A small helical protein asks a binder to solve two chemical problems on one surface: covering exposed hydrophobic side chains, and finding partners for the polar groups that lose water in the process. The target here was a helix-turn-helix protein from Eubacteriales, and the binder was a nanobody. All structures were predicted, and every verdict on binding was computed from them rather than measured.

Target sequence: MSENTNRVLLRMQELLAERDWSIYKLAKESDIPYSSVNNIFIRNTCPTIVSLEKICKGFDVTLSEFFSYDTPIKQRTDLSTKERKIIHKYRELPRNDKKILEAYLDGLLKK

Starting nanobody: QVQLQESGGGLVQAGGSLRLSCAASGSTGRIQATGWYRQAPGKEREFVAGILGGGSTTYADSVKGRFTISRDNDTVYLQMNSLKPEDTAVYYCAASLYFIDPRTSLYLYWGQGTQVTVSS

Here is the predicted structure of the unmutated complex.
């Protein structure tokens, strides 16, 4: 769909919020001029690879950790509260009991 | 750490007015940018208006002169005048803890949206 979203800037915001850091703090920890980091935010620019490596070092994360975007892990399901409760119980069942439940449900739905 | 709740949506006839509110709670003292976005069915979400912590405001061309964004403490308002059927959409409030270009959708915190319907 859209690849134009600056996910790097959004990720930087996530990591800053987790640490309760200002942009000034990030600039200091990354050894990057404040104006350079600030311009990423104000101008919505993507940092250079060199700058990103410094930013990751400032956050004390690896590049792999930086790019491990957690999408909101909840896939959007329009399940009701009762439906979610049922799914949770199913997941906790041993394999044989899952088979029994599935057979019971099939019986209720067919015939 | 910031929660946003929109209110004030509803049904209004063309030419009418509505005032949307975005109430922020949580770590609100750090909010540096707040924006309003809207999404009509089958269309992409689009920028409507934004306000920075210093008070600077920005508007989409389609709403300039008709909509006014303002802030009072932890609540941001969108006054919508001279409403048109094409303004019909779900309106979303968004906030960032940092100064960002308000026209981007790069806000960390988003509300659930409020429906605005403008009938002809």
């Amino acid at each position: 769909m859209s690849e134009n979203t600056n996910r790097v800037l959004l990720r930087m915001q996530e990591l800053l919020a987790e640490r309760d850091w200002s942009i000034y703090k990030l600039a200091k920890e990354s050894d990057i001029p404040y104006s350079s980091v600030n311009n990423i935010f104000i101008r919505n620019t993507c940092p250079t690879i060199v700058s990103l490596e410094k930013i990751c070092k400032g956050f004390d994360v690896t590049l792999s950790e930086f790019f491990s975007y957690d999408t909101p892990i909840k896939q959007r399901t329009d399940l009701s509260t009762k439906e979610r409760k049922i799914i949770h119980k199913y997941r906790e069942l041993p394999r044989n009991d899952k088979k029994i439940l599935e057979a019971y449900l099939d019986g209720l739905l067919k015939k | 750490q910031v929660q946003l709740q929109e209110s004030g949506g509803g049904l209004v006839q063309a030419g009418g007015s509505l005032r949307l509110s975005c109430a922020a709670s949580g770590s609100t003292g750090r909010i540096q940018a707040t924006g309003w976005y809207r999404q009509a069915p089958g269309k992409e979400r689009e920028f409507v208006a934004g306000i920075l912590g210093g008070g600077s405001t920005t508007y989409a061309d389609s709403v300039k002169g008709r909509f006014t964004i303002s802030r009072d403490n932890d609540t941001v308002y969108l006054q919508m005048n001279s409403l048109k059927p094409e303004d019909t959409a779900v309106y979303y409030c968004a906030a960032s803890l940092y100064f960002i270009d308000p026209r981007t959708s790069l806000y960390l915190y988003w509300g659930q949206g409020t429906q605005v319907t403008v009938s002809s």

Residues are numbered sequentially along each chain, not by an antibody scheme. At the start, the binder's Arg30 in CDR1 formed a salt bridge with target Asp20. In CDR3, Ser96 and the backbone of Leu106 hydrogen-bonded to target Gln13, while Tyr98 lay against target Gln13, Leu16, Ile23 and Phe41. Each trial began from the best design so far, and replacements were carried forward only when they improved on it.

The S96T and T104S replacements together boosted predicted affinity, and both were kept. In CDR3, Thr96 preserved the hydrogen bond to target Gln13 while adding a methyl group, and the smaller Ser104 only grazed target Asn44, against which threonine had packed. Binder Tyr98 also gained a hydrogen bond to the backbone of target Ala17, suggesting a better seated loop.

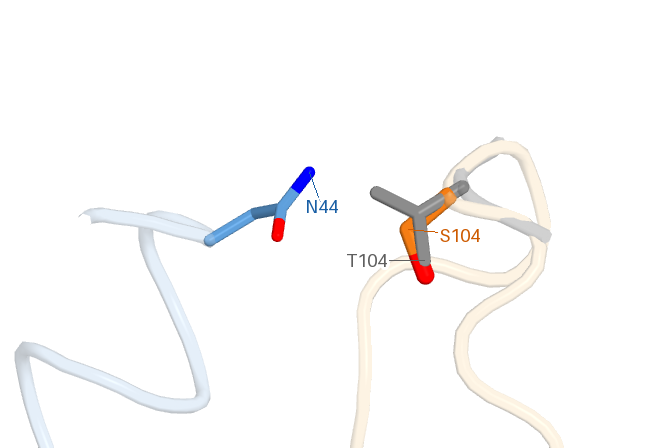
T104S beside target Asn44, with the old side chain in gray, the new one in orange and the target in blue. Here and below, any dashes link polar atoms that lie close in one sampled model; the description keeps to bonds found in a majority of the models.

Introducing A33T into CDR1 and S105G into CDR3 raised the modelled affinity, and this variant became the best design so far. Neither position had a steady target contact before or after, so contacts did not explain the gain. Glycine's backbone freedom may have helped CDR3 to settle.

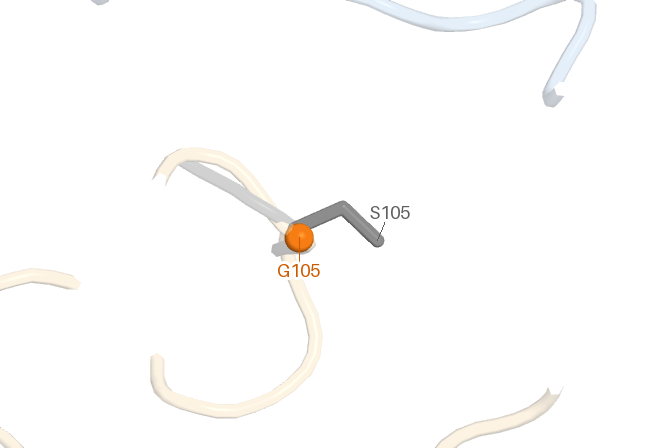
S105G, with no target residue near enough to be drawn.

In silico, the affinity of the R30M and L108W variant declined sharply. Binder Arg30 had paired with target Asp20, and Leu108 in CDR3 had rested on target Gln13 and Glu14. The variant could not be placed reliably, leaving both the lost charge and the bulky indole as possible causes.

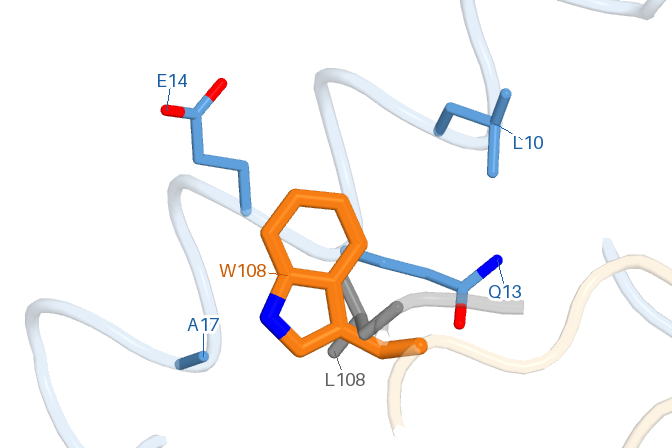
L108W with target Leu10, Gln13, Glu14 and Ala17.

Much weaker binding was computed for R30I with Y98M. Binder Ile30 lost the salt bridge and found no lasting substitute. Met98 still reached target Gln13, Ile23 and Phe41, but gave up tyrosine's packing against Leu16 and its hydrogen bonds to the target backbone at Ala17 and Trp21. Hydrophobic side chains apparently could not make up for the lost polar links.

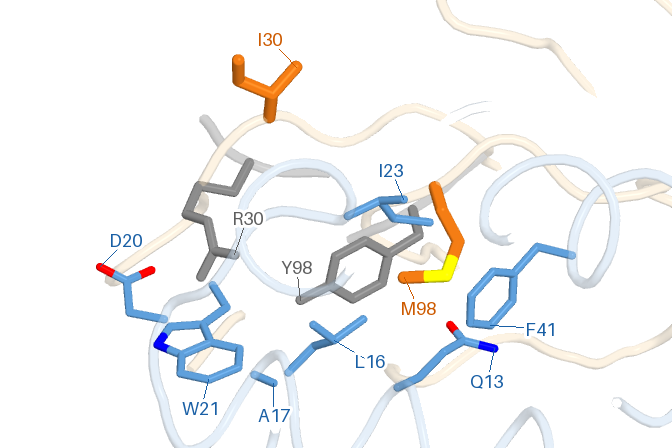
Y98M and R30I with target Gln13, Leu16, Ala17, Asp20, Trp21, Ile23 and Phe41.

With Y98K and L106E in place, binding was expected to decrease steeply. The binder's Tyr98 had covered a largely hydrophobic patch, and its Leu106 had lain against target Asn6 and Leu9. No dependable arrangement emerged, plausibly because charged groups are costly to strip of water at such sites.

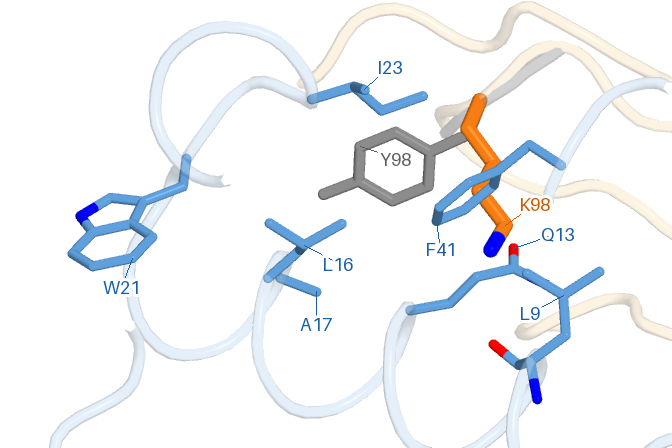
Y98K laid onto the earlier design's pose, with target residues including Leu16, Ile23 and Phe41.

Y107F and L108H left the nanobody a far weaker binder in the prediction. In CDR3, Tyr107 had only brushed target Leu10, whereas Leu108 had packed against target Gln13 and Glu14. Exchanging leucine for a polar ring seemed the likelier cause, although the variant's position was too uncertain to show it.

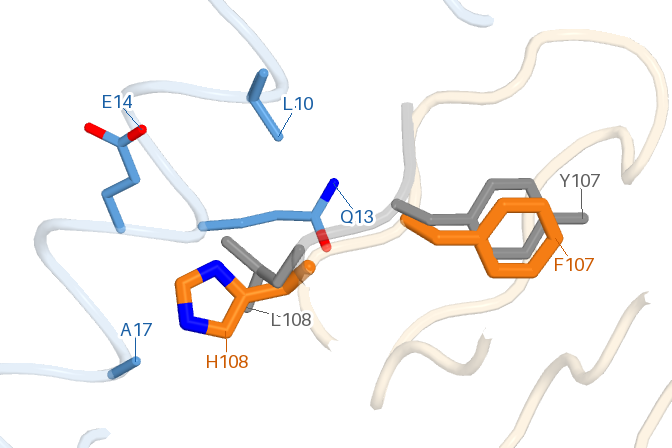
L108H and Y107F with target Leu10, Gln13, Glu14 and Ala17.

The F99M and I100G replacements compromised predicted affinity. Both CDR3 positions touched the target only lightly, before and after. Their neighbour Tyr98, however, lost its packing against target Gln13 and Leu16 and its bond to Ala17. New contacts from Tyr98 to target Asn38 and from binder Arg30 to target Asp20 did not compensate. The replaced residues may have helped to orient the tyrosine.

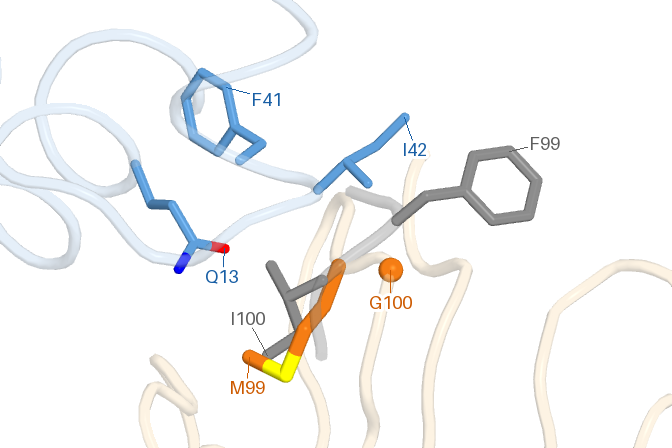
I100G and F99M with target Gln13, Phe41 and Ile42.

Introducing D101W and S104N greatly lowered the modelled affinity. These CDR3 residues had sat at the fringe of the interface, Asp101 near target Phe41 and Ile42, and Ser104 near target Asn44. Such faint contacts did not account for the loss, and the variant gave no trustworthy complex to inspect.

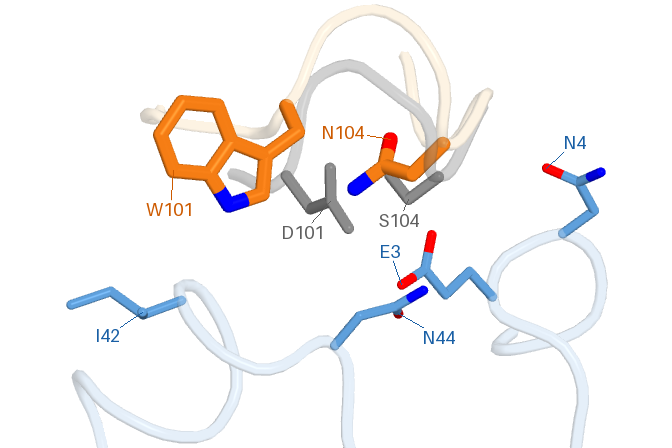
S104N and D101W with target Glu3, Asn4, Ile42 and Asn44.

The computed affinity of the S104Q and L108M variant fell far below that of the best design so far. The longer Gln104 packed against target Asn44, but Met108 held only target Gln13 and let go of Glu14. Branched leucine may have fitted this helical surface better than flexible methionine, although the effects of the two replacements could not be separated.

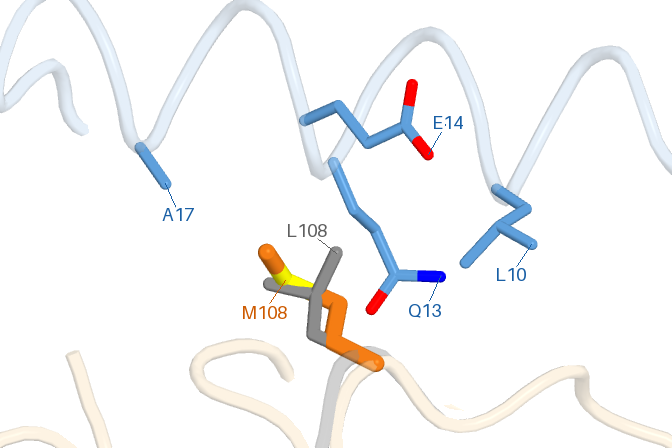
L108M with target Leu10, Gln13, Glu14 and Ala17.

For L106F with L108P, the calculation gave much weaker binding. Phe106 kept the backbone bond to target Gln13 and the contact with Asn6, but traded target Leu9 for Arg7 and Leu10. Pro108 also moved onto target Leu10, leaving Gln13 and Glu14. Either the larger ring or proline's constrained backbone could have displaced this stretch of CDR3.

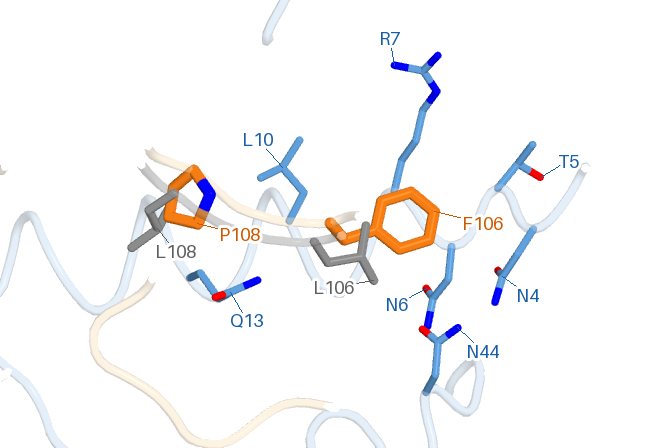
L106F and L108P with target residues including Asn6, Arg7, Leu10 and Gln13.

Once T96L and Y98H were made, binding was expected to drop greatly. Leucine lacked the hydroxyl with which binder Thr96 had engaged target Gln13, and histidine was probably too short to reach the target backbone as Tyr98 had. These remained inferences, since the binder's placement was uncertain.

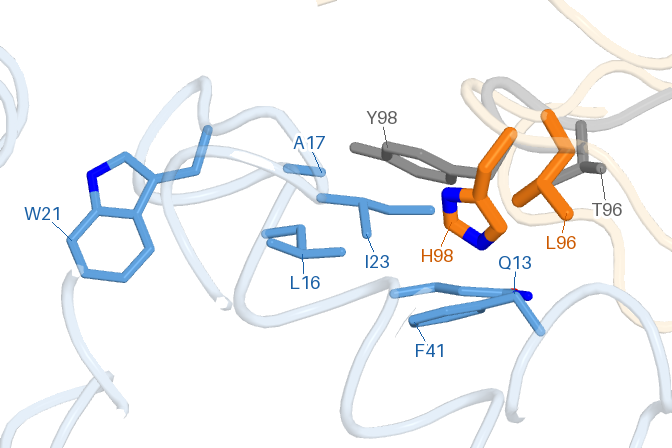
Y98H and T96L with target Gln13, Leu16, Ala17, Trp21, Ile23 and Phe41.

G53S and T96S left a weaker predicted binder. Position 53, in CDR2, had no steady contact in either form. Ser96 still bonded to target Gln13, but binder Tyr98 lost its bond to the backbone of target Ala17. That bond had appeared in the trial that introduced Thr96, suggesting that threonine's methyl group helped to position the loop.

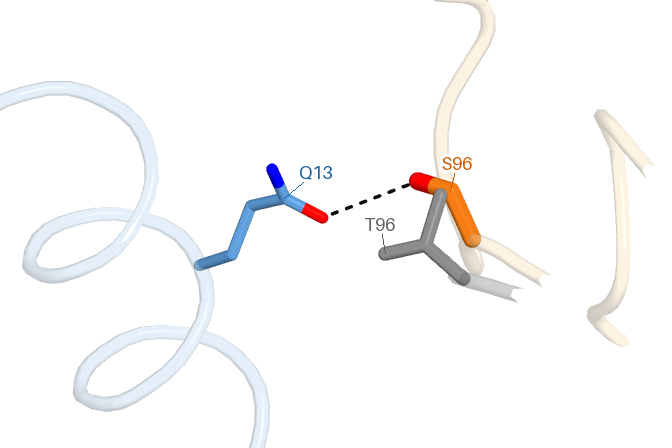
T96S with target Gln13.

The R30G and Y109F replacements reduced predicted affinity. Glycine removed the binder's salt bridge to target Asp20, and Phe109 in CDR3 lost tyrosine's glancing contact with target Ala17. The ion pair was probably the greater loss, although it was not tested alone.

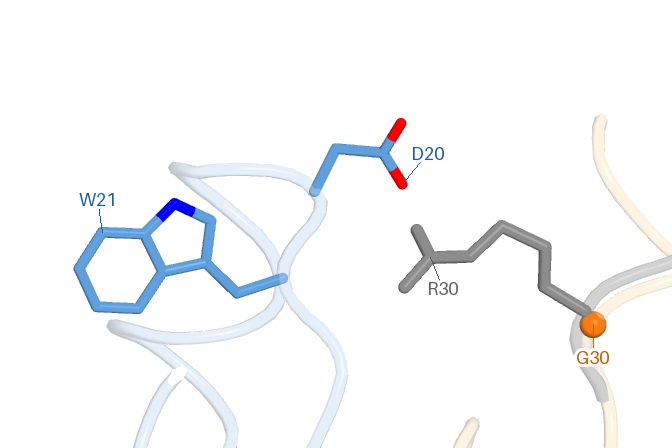
R30G with target Asp20 and Trp21.

Introducing L97A and L108T lowered the modelled affinity severely. In CDR3, Leu97 had skimmed target Ala17, and Leu108 had covered target Gln13 and Glu14. Both replacements removed hydrocarbon that may have supported the loop or the interface, and no convincing binding geometry was found.

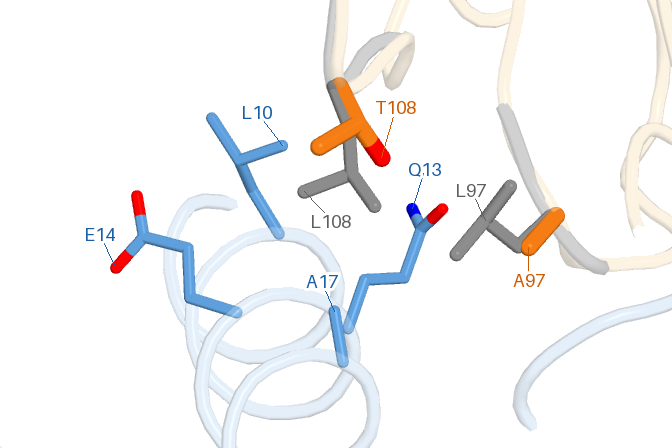
L108T and L97A laid onto the earlier design's pose, with target Leu10, Gln13, Glu14 and Ala17.

In silico, affinity declined steeply for the L97D and F99M variant. The contacts offered no explanation, as binder residue 97 still grazed target Ala17 and residue 99 still grazed target Phe41 and Ile42. A carboxylate beside the binder's Tyr98 may have been hard to accommodate.

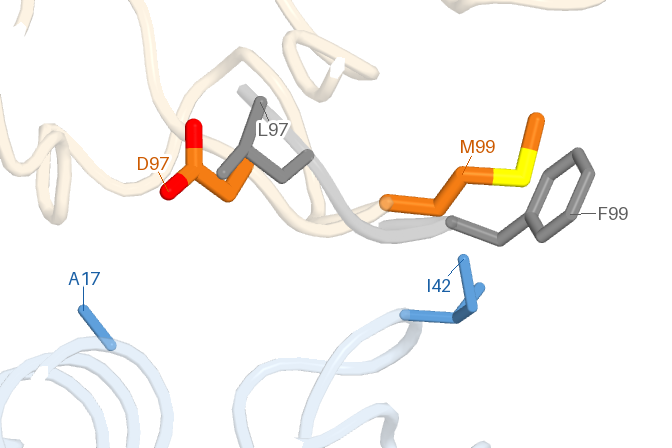
F99M and L97D with target Ala17 and Ile42.

Far weaker binding was computed for T96A with L106F. Ala96 lost the hydrogen bond to target Gln13, and binder Tyr98 again lost its bond to target Ala17. Meanwhile Phe106 spread over target Thr5, Asn6, Leu9 and Asn44, binder Ile100 and Asp101 engaged target Phe41, and binder Ser104 closed on target Asn44. The added contact apparently did not repay the lost bonds.

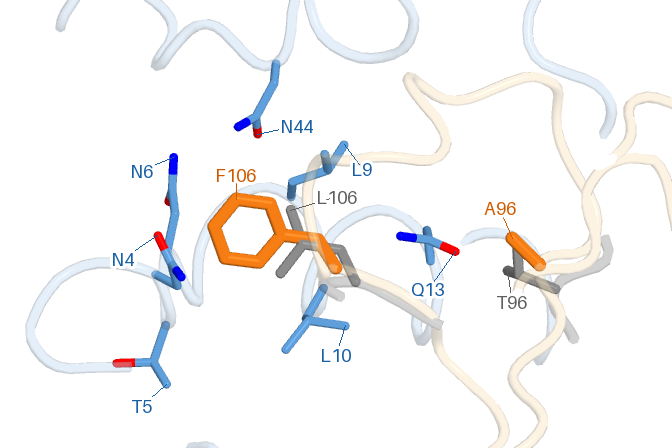
L106F and T96A with target residues including Thr5, Asn6, Leu9, Gln13 and Asn44.

With Y98S and L106N, binding was expected to fall far below that of the best design so far. Ser98 still touched target Ile23 and Phe41, but lost Gln13, Leu16 and the bonds to the target backbone. Asn106 left target Leu9 and formed hydrogen bonds to target Asn44 and the backbone of Asn6. Neither these nor closer packing by binder Ile100 and Ser104 rescued the variant.

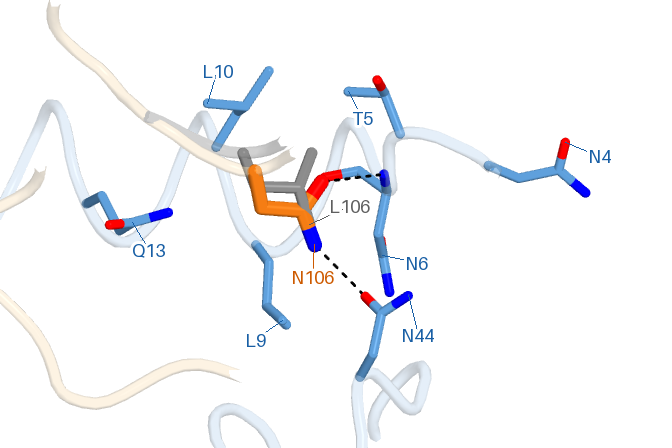
L106N with target Asn4, Thr5, Asn6, Leu9, Leu10, Gln13 and Asn44.

F99V and L106N left the nanobody a stronger predicted binder, and both were kept. Val99, like phenylalanine, only brushed target Phe41 and Ile42. Asn106 packed against target Thr5, Asn6 and Leu9 and kept the backbone bond to Gln13, while its amide bonded to target Asn44 and the Asn6 backbone. Binder Ser104 gained main-chain hydrogen bonds with target Asn4 and Thr5, and framework Tyr37 met target Glu3. An amide seemed to suit this polar corner, which pointed to Y98S as the liability in the preceding trial, although F99V may have shared in the gain.

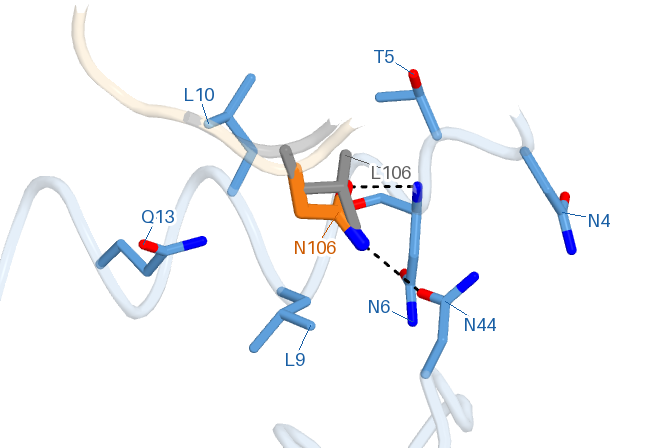
L106N among target residues including Thr5, Asn6, Leu9, Gln13 and Asn44.

The I100L and Y107M replacements left predicted affinity about level and were not carried forward. In CDR3, Leu100 packed against target Phe41, which isoleucine had scarcely reached, and Met107 kept a light touch on target Leu10. However, framework Arg45 lost a salt bridge with target Glu3, and binder Ser104 lost its bonds to target Asn4 and Thr5. The gain and losses may have cancelled.

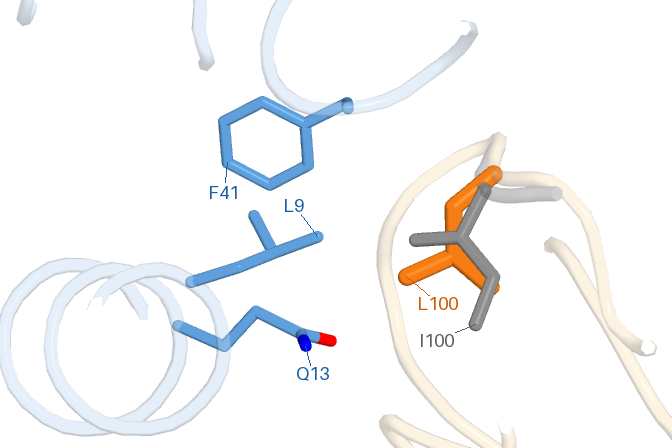
I100L with target Leu9, Gln13 and Phe41.

The best design overall carried A33T, S96T, F99V, T104S, S105G and L106N. Its predicted binding was far better than that of the starting nanobody, and its interface was modelled with moderate confidence.

Final sequence: QVQLQESGGGLVQAGGSLRLSCAASGSTGRIQTTGWYRQAPGKEREFVAGILGGGSTTYADSVKGRFTISRDNDTVYLQMNSLKPEDTAVYYCAATLYVIDPRSGNYLYWGQGTQVTVSS

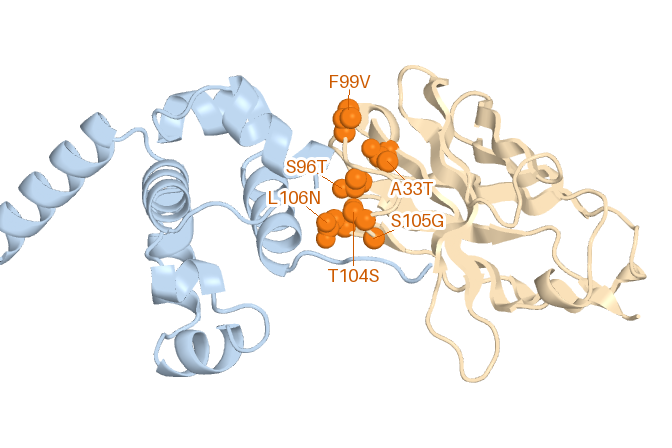
The whole final complex, with the target in pale blue, the binder in pale orange and the side chains that differ from the start as orange spheres.

Against this target, the predictions favored a CDR3 that combined packing with well placed hydrogen bonds. Binder Tyr98 supplied both, with a ring for target Gln13, Leu16, Ile23 and Phe41 and a hydroxyl for the backbone of Ala17 and Trp21. The binder also did best with threonine's hydroxyl at 96 for target Gln13, leucine's branched hydrocarbon at 108 for target Gln13 and Glu14, and arginine's positive charge at 30 for target Asp20. Beside the target's N-terminal loop and Asn44, the favored residues were the small, polar Ser104 and Asn106, with Gly105 between them. The framework assisted there, with Tyr37 and Arg45 meeting target Glu3, and binder Glu44 bonding to target Ser2.

Because replacements came in pairs, these preferences were inferred from recurring patterns. The predictions disfavored every variant that gave up the binder's Arg30, Thr96, Leu97, Tyr98 or Leu108, as well as those with phenylalanine or glutamate at 106 or an amide side chain at 104. They gave no support to adding peripheral packing at the expense of the hydrogen bonds made by binder Thr96 and Tyr98.